The starting design is a 76-residue minibinder that lies against a PTS system fructose subfamily IIA component from Sebaldella, making contact mainly through its first two helices. Every structure and outcome described here is a computational prediction, not a measurement.

Target sequence: MVGIIITGHANFALGMMSAVKLVFGSPENLKIVNFGEEDSSEVLENNIKTAIHELKECDGLLCFTDIAGGTPFQVASRLSMEEAEMRVISGTNLPMLLGVLSERDDMDLHELAEYALEVGREEVKEFIFIPYDNSITYESEDGGI

Starting design: QRFEDMTPEQQRGATLVLFLFGLAIRRVERHGEDPEAILESFRRFFRRQGNVAAEAYFEANYDAQLAELERRLRAR

Predicted starting complex, target first:
Amino acid sequence: MVGIIITGHANFALGMMSAVKLVFGSPENLKIVNFGEEDSSEVLENNIKTAIHELKECDGLLCFTDIAGGTPFQVASRLSMEEAEMRVISGTNLPMLLGVLSERDDMDLHELAEYALEVGREEVKEFIFIPYDNSITYESEDGGI
Amino acid sequence: QRFEDMTPEQQRGATLVLFLFGLAIRRVERHGEDPEAILESFRRFFRRQGNVAAEAYFEANYDAQLAELERRLRAR
């Protein structure tokens, strides 16, 4: 099973975990690391190293971060080169996490990382009214999503 | 059972299942993945998580979703 680390500025990781817990319950092998206003990059690095160690039994690590180039992303990326079989993703959204959590037993680290990227890109959607169909109707017997 | 008639827990469960079914449609249409393999991975996931409302909604809709995914696979 691939282990998961979520890290980001302030309560980004805590907020994502809150939504995950509501929908999935408490998933195993998922750790969060906050980067608070008063945290140094050294404190953050030590906290990420602790999460990596707690997940040492996992078949690789997938690290989700908030923004590219931010301190959590930079620190996790450096650690992925030095310390762990780990892939690091920025721009994390809830769909990425939900998709990954459903497939951790059936995909390896590299498959799972590519899947997360695809889900994350494809699930960013805008509501678009399509004039050909004037109603947003539940046309199938499966009902409205 | 209509969505609006569900409890909040049932609505969250149904929302999760329908989201995963949507991902399954894309995986079949774009990548030709095996419909049964996808749905069995979801079944293992729901059983491990212990999300009773989601599992109940998933099982109630399994056969219909499998038929839809197989139809889409054939239409590729």

On binder helix 1, L16, F19, L20 and L23 cover a largely nonpolar stretch of the target that includes V23, F24, P95, L98, S102 and V119. Further along, binder R26, R27, R30 and H31 face the target's glutamates E103, E118, E122 and E123. Helix 2 places F42 and F45 against target S102, while its R44 and R48 pair with target D106 and D105. Mutations always refer to the binder, and each step is made on the running best and compared with it.

Step 1 is R26M/F42Y. R26, on helix 1, rests on target E122 and forms a salt bridge with E123, but lies near the target's positively charged K125; F42, on helix 2, touches target S102. The pair comes out ahead in the prediction and becomes the running best. M26 lies against target E118 and E122, while Y42 only grazes S102, E103 and Y115. Methionine may keep useful packing while removing repulsion from K125, although this step cannot divide the credit between the mutations.

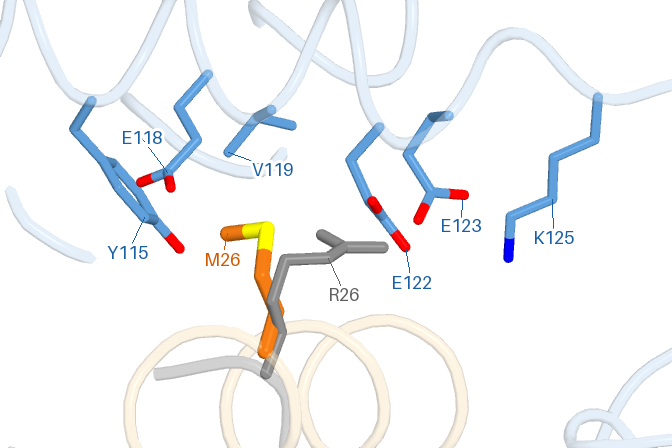
R26M near target E118, E122, E123 and K125, with the old side chain in gray, the new one in orange and target residues in blue. In every panel, a dashed line is a polar contact in that particular model; the text goes by what most predictions agree on, which may be fewer bonds.

Step 2, N51L, changes a loop residue after helix 2 that only brushes target V23 in this model. The prediction is about level, and N51 stays. Leucine settles against target F24, but a nonpolar contact at this edge of the interface seems to add little.

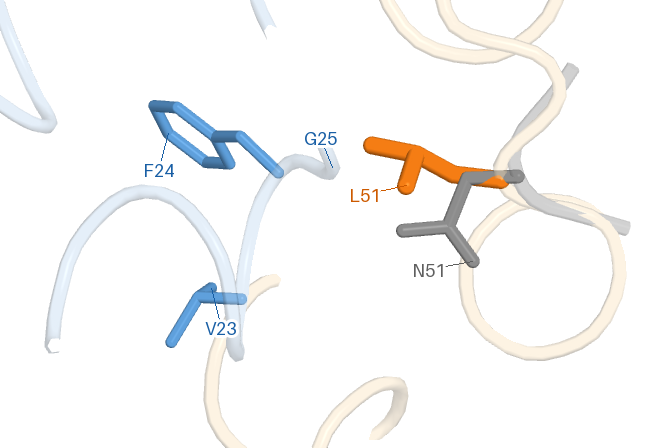
N51L beside target V23, F24 and G25.

Step 3 introduces Q11Y/R30H on helix 1. Q11 has no consistent contact with the target, whereas R30 forms salt bridges with target E118 and E122. The result is a poorer predicted binder and is set aside. Y11 also makes no lasting contact, and H30 hydrogen-bonds to E118 and leans on E122. Elsewhere, binder R48 gains packing on target D105, but binder L18, S41 and F45 lose contacts with target I145, E103 and L101, respectively. Losing the charge between the glutamates is a plausible cause, though Q11Y may contribute.

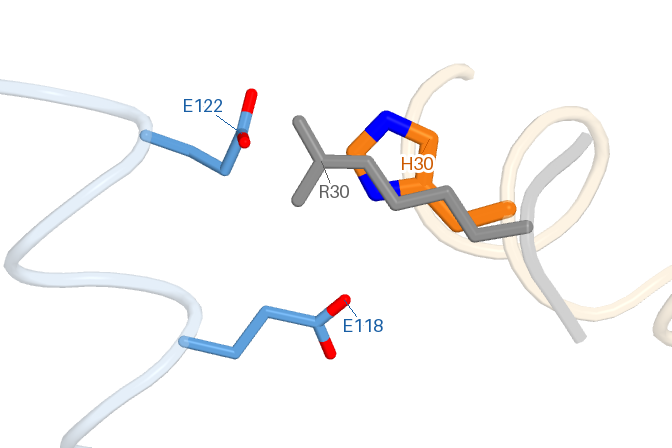
R30H with target E118 and E122.

In step 4, L23H replaces a helix 1 leucine that sits on target V119. This variant comes out far behind in the prediction and is dropped. Histidine still touches V119 and adds hydrogen bonds to target Y115 and E123. Those bonds probably fail to repay the cost of placing a polar ring where an aliphatic side chain fits.

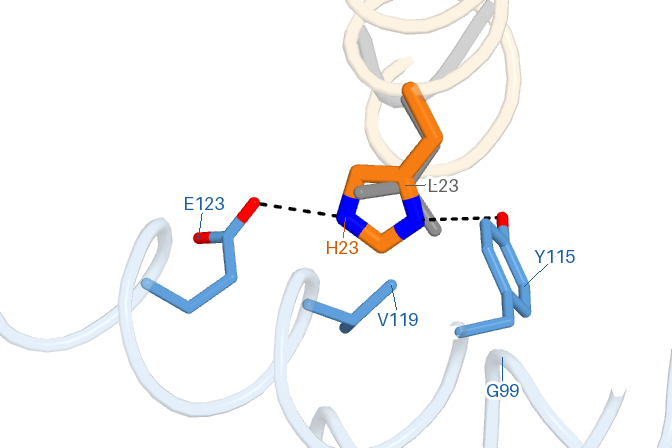
L23H among target G99, Y115, V119 and E123.

Step 5 makes S41A/F45I on helix 2, where S41 hydrogen-bonds to target E103 and F45 contacts target F24, L101 and S102. Predicted binding hardly moves, so neither mutation is kept. A41 makes only glancing contacts, and I45 retains F24 and S102. Binder R27 gains packing on target E103, and binder Q49 and N51 engage target F24, the latter through a hydrogen bond to its backbone. These gains may offset the lost contacts.

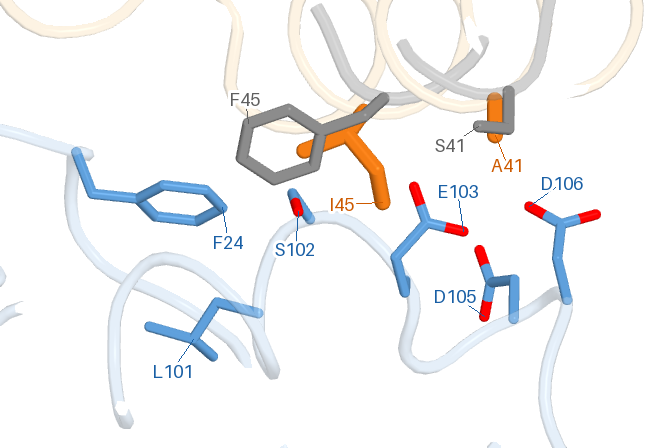
F45I and S41A near target F24, L101, S102, E103, D105 and D106.

Step 6, Q49A, shortens a helix 2 side chain that skims target F24 and P27. The variant is a better predicted binder and takes over as the running best. A49 makes only light contact with F24, so no new interaction explains the gain. Alanine may help by stabilizing the helix or by removing a flexible polar group from beside a nonpolar surface.

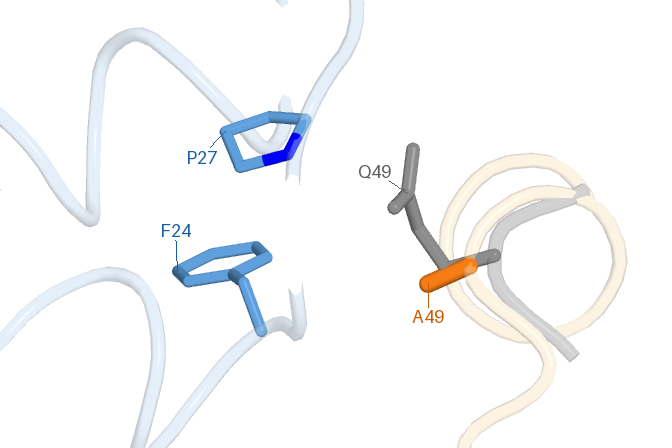
Q49A next to target F24 and P27.

Step 7 combines R12K/L23I on helix 1, where R12 lies against target L22 and L23 against target V119. The combination comes out behind in the prediction and is not retained. K12 keeps the L22 contact, and I23 touches target Y115, V119 and E123, so lost contacts do not account for the result. Isoleucine branches close to the backbone and may fit the helix or the site less well, but its effect is not separated from that of R12K.

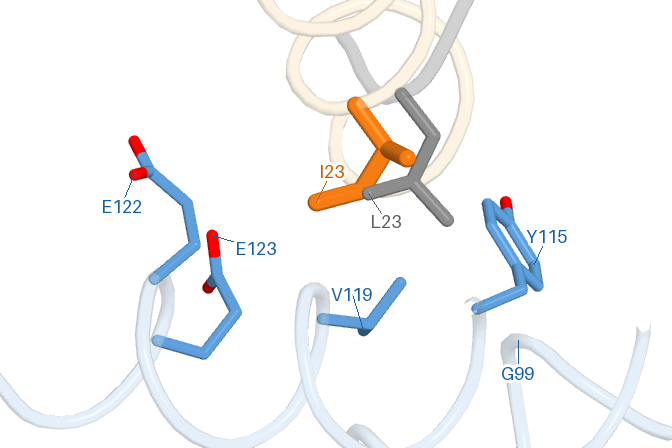
L23I with target G99, Y115, V119, E122 and E123.

Step 8 tests F19V. The phenylalanine, in the middle of helix 1, packs against target P95, L98 and E123. Valine gives a poorer predicted binder, and F19 remains. V19 has no persistent contact with the target, which suggests that it is too short to reach the surface the ring covers.

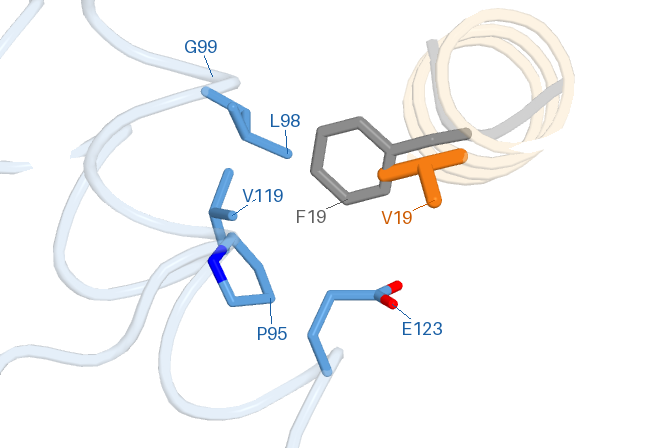
F19V facing target P95, L98, G99, V119 and E123.

Step 9 is H31K/R44M. H31, on helix 1, rests on target E118 and hydrogen-bonds to it, while R44, on helix 2, forms a salt bridge with target D106. In the prediction the pair falls far behind, and both original residues stay. K31 forms a salt bridge with E118, but binder R30 loses its own. M44 makes no stable contact, and binder Y42 loses its packing on target S102. The lysine may simply compete with R30 while the D106 pairing disappears, though either mutation could carry most of the cost.

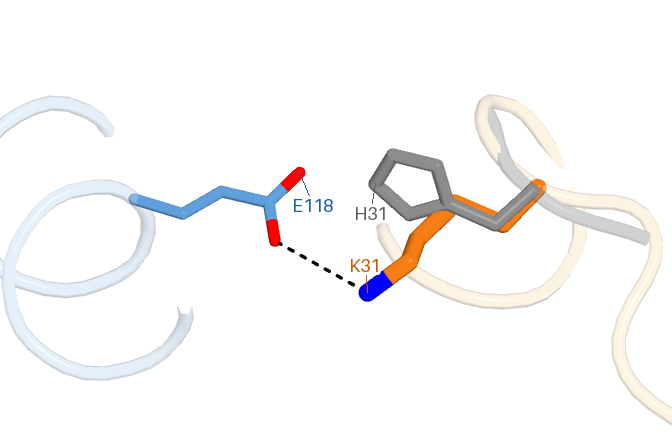
H31K beside target E118.

Step 10, M26A/F45A, trims a residue on each helix. M26 lies on target E118 and E122, and F45 on target F24, L101 and S102. The prediction is essentially unchanged, as is the running best. A26 loses touch with the target, and A45 keeps only S102. Meanwhile binder L16 reaches target L98, binder R30 packs against target E122, and binder N51 hydrogen-bonds to the backbone of target F24. Both mutations could be neutral, or their effects could cancel.

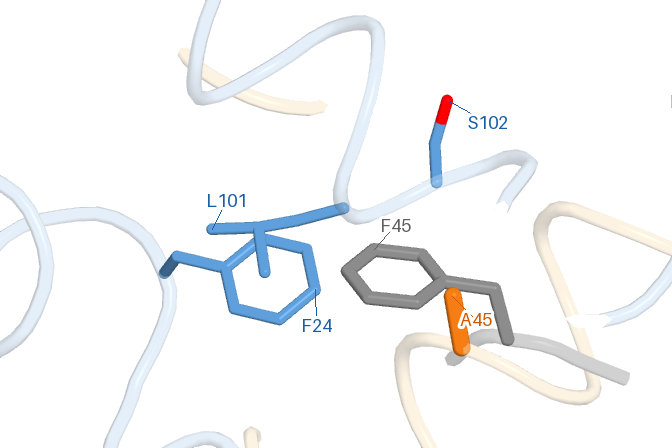
F45A near target F24, L101 and S102.

Step 11 applies F19V/L23A to helix 1, where F19 covers target P95, L98 and E123 and L23 meets target V119. This is a much poorer predicted binder and is discarded. The model no longer places the binder with confidence, so no new contacts can be assigned. The drop is larger than with F19V alone, suggesting that these neighboring side chains jointly anchor the helix.

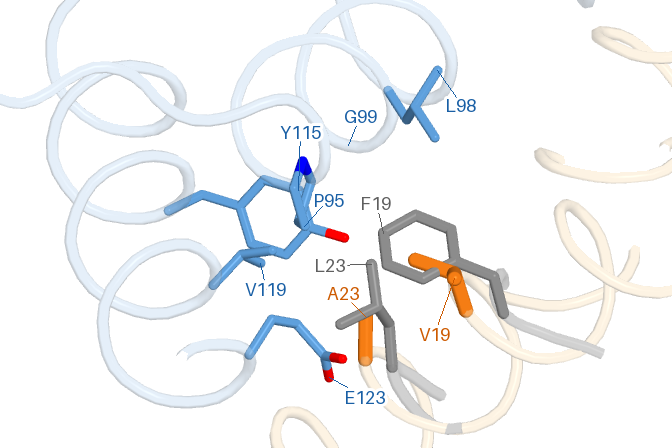
F19V and L23A with target P95, L98, G99, Y115, V119 and E123.

In step 12, N51Q lengthens the loop asparagine, which in the running best hydrogen-bonds to the backbone of target V23. Glutamine comes out behind in the prediction and is not adopted. It packs on target F24 and bonds to that residue's backbone instead, while binder Y42 loses contact with target S102. The longer reach might shift helix 2, but since leucine is tolerated here on an earlier design, the explanation is uncertain.

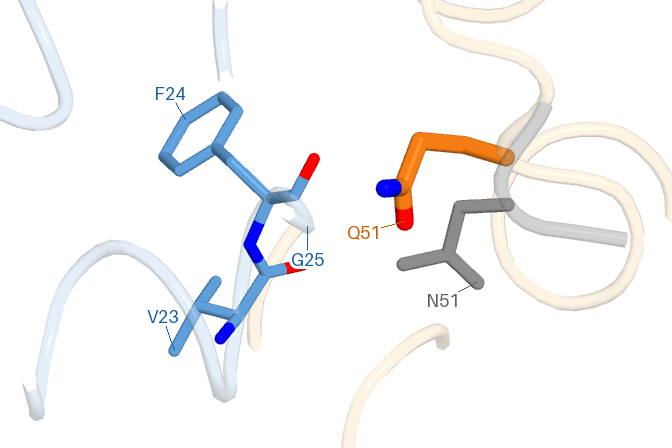
N51Q alongside target V23, F24 and G25.

Step 13, M26K, changes the methionine lying against target E118 and E122. The variant is a poorer predicted binder, so M26 is retained. Lysine forms salt bridges with target E122 and E123 but, like the original arginine, brings a positive charge close to target K125. Repulsion and lost packing probably outweigh the ion pairs, even on this mostly acidic surface.

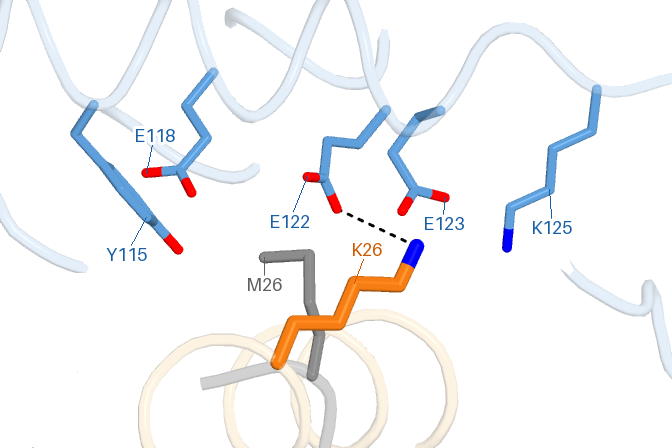
M26K among target Y115, E118, E122, E123 and K125.

Step 14 makes Y42R, replacing the helix 2 tyrosine that touches target S102. The two designs are roughly even in the prediction, and Y42 stays. Arginine forms a salt bridge with target E103, and binder S41 gains a hydrogen bond to target D106. Polar contacts appear to substitute for the ring's packing without improving on it.

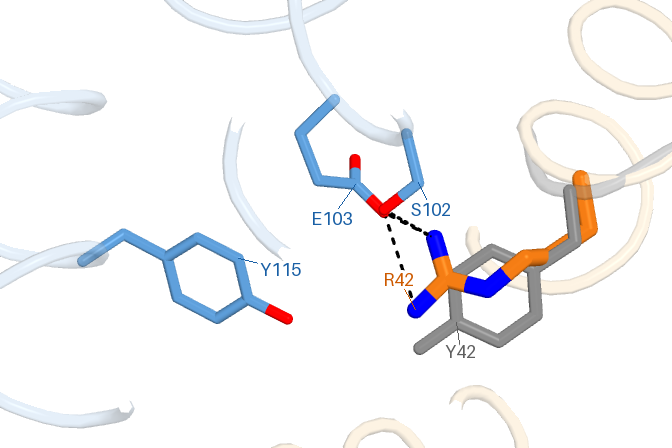
Y42R near target S102, E103 and Y115.

Step 15 is R48K. This helix 2 arginine lies against target M1 and pairs with target D105. Predicted binding is about the same, and the mutation is not carried forward. Lysine keeps the D105 salt bridge and forms another with target E28, suggesting that either positive side chain suits these acidic loops.

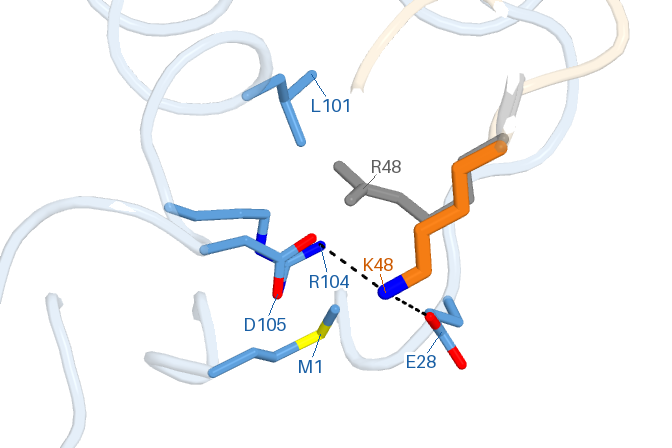
R48K with target M1, E28, L101, R104 and D105.

In step 16, L16E replaces the helix 1 leucine that packs against target V23 and F24. The variant comes out behind in the prediction, leaving L16 in place. Glutamate touches the same residues, but its carboxylate probably pays for shedding water against a nonpolar patch that offers it no charged partner.

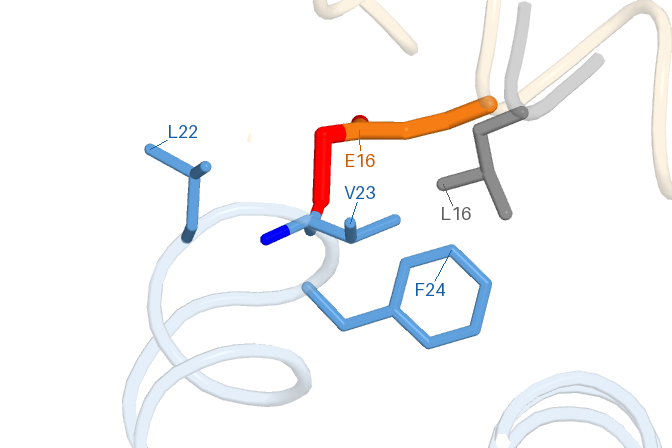
L16E against target L22, V23 and F24.

Step 17 tests F45A alone, removing the ring that contacts target F24, L101 and S102. The result is a better predicted binder and the new running best. A45 touches F24 and S102, binder L16 extends its contact to target L98, and binder N51 gains a hydrogen bond to the backbone of target F24. The smaller residue may let the binder seat more closely. Because the same mutation on the same design gives no gain when paired with M26A in step 10, losing the methionine probably cancels the benefit there.

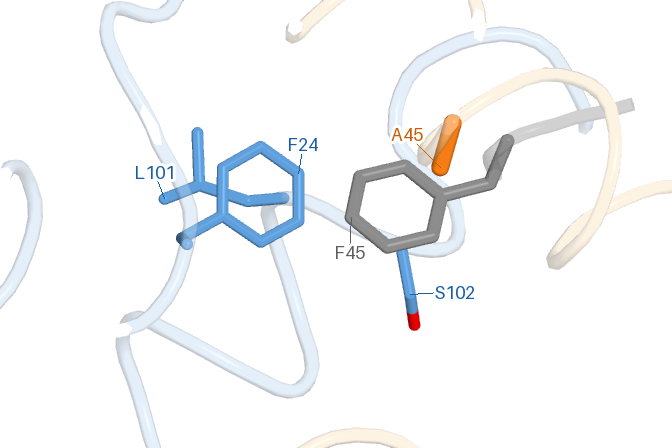
F45A beside target F24, L101 and S102.

Step 18, L18R, changes a helix 1 residue with no sustained target contact in the running best. The prediction shows no clear difference, and L18 is kept. Arginine reaches target I145 at the very end of the chain, a peripheral contact that seems to contribute little.

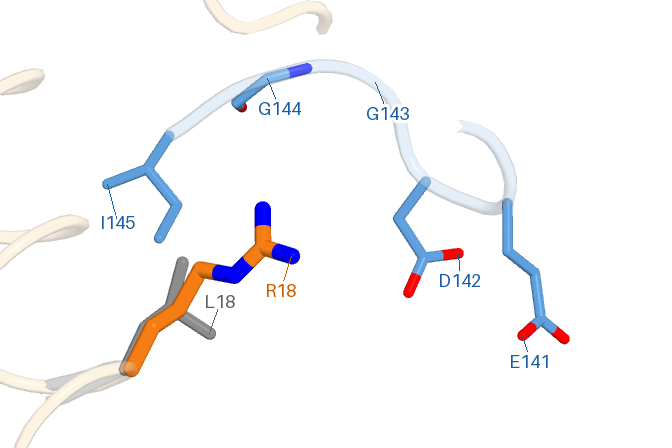
L18R near target E141, D142, G143, G144 and I145.

The best design overall is the one from step 17, carrying R26M/F42Y/F45A/Q49A. It is a far better predicted binder than the starting design, and its interface is modelled with confidence.

Final design: QRFEDMTPEQQRGATLVLFLFGLAIMRVERHGEDPEAILESYRRAFRRAGNVAAEAYFEANYDAQLAELERRLRAR

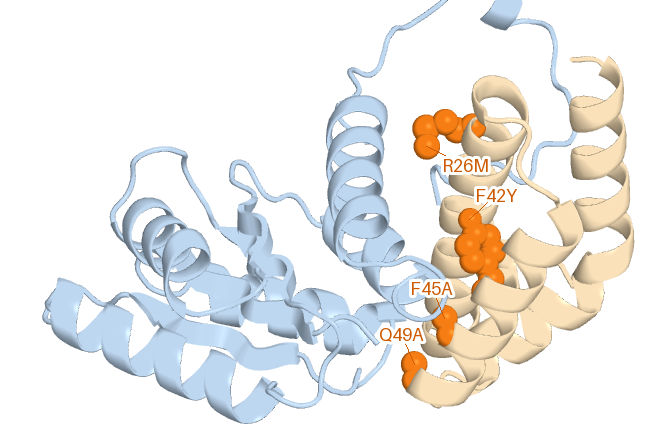
The whole final complex, with the target in pale blue, the binder in pale orange and the side chains that differ from the start as orange spheres.

Against this target, the predictions favor a nonpolar core on binder helix 1: L16 over target V23, F24 and L98, a large ring at position 19 over target P95 and L98, and leucine at position 23 against target V119. Charge at 16, a short side chain at 19 and histidine at 23 are all disfavored, even when contacts persist or hydrogen bonds appear. On helix 2, the predictions favor alanine at positions 45 and 49, facing target F24, with N51 bonding to the target backbone nearby; glutamine at 51 is best avoided.

Around this core, the favored designs match the target's acidic residues with binder R27 at E103, R30 and H31 at E118 and E122, R44 at D106, and arginine or lysine at position 48 near D105. The support for R30, H31 and R44 comes only from paired mutations, and R27 is untested. Position 42 accepts tyrosine or arginine. Position 26 is the exception on this acidic face: with target K125 close by, the predictions favor an uncharged side chain long enough to pack, such as methionine, over a positive charge.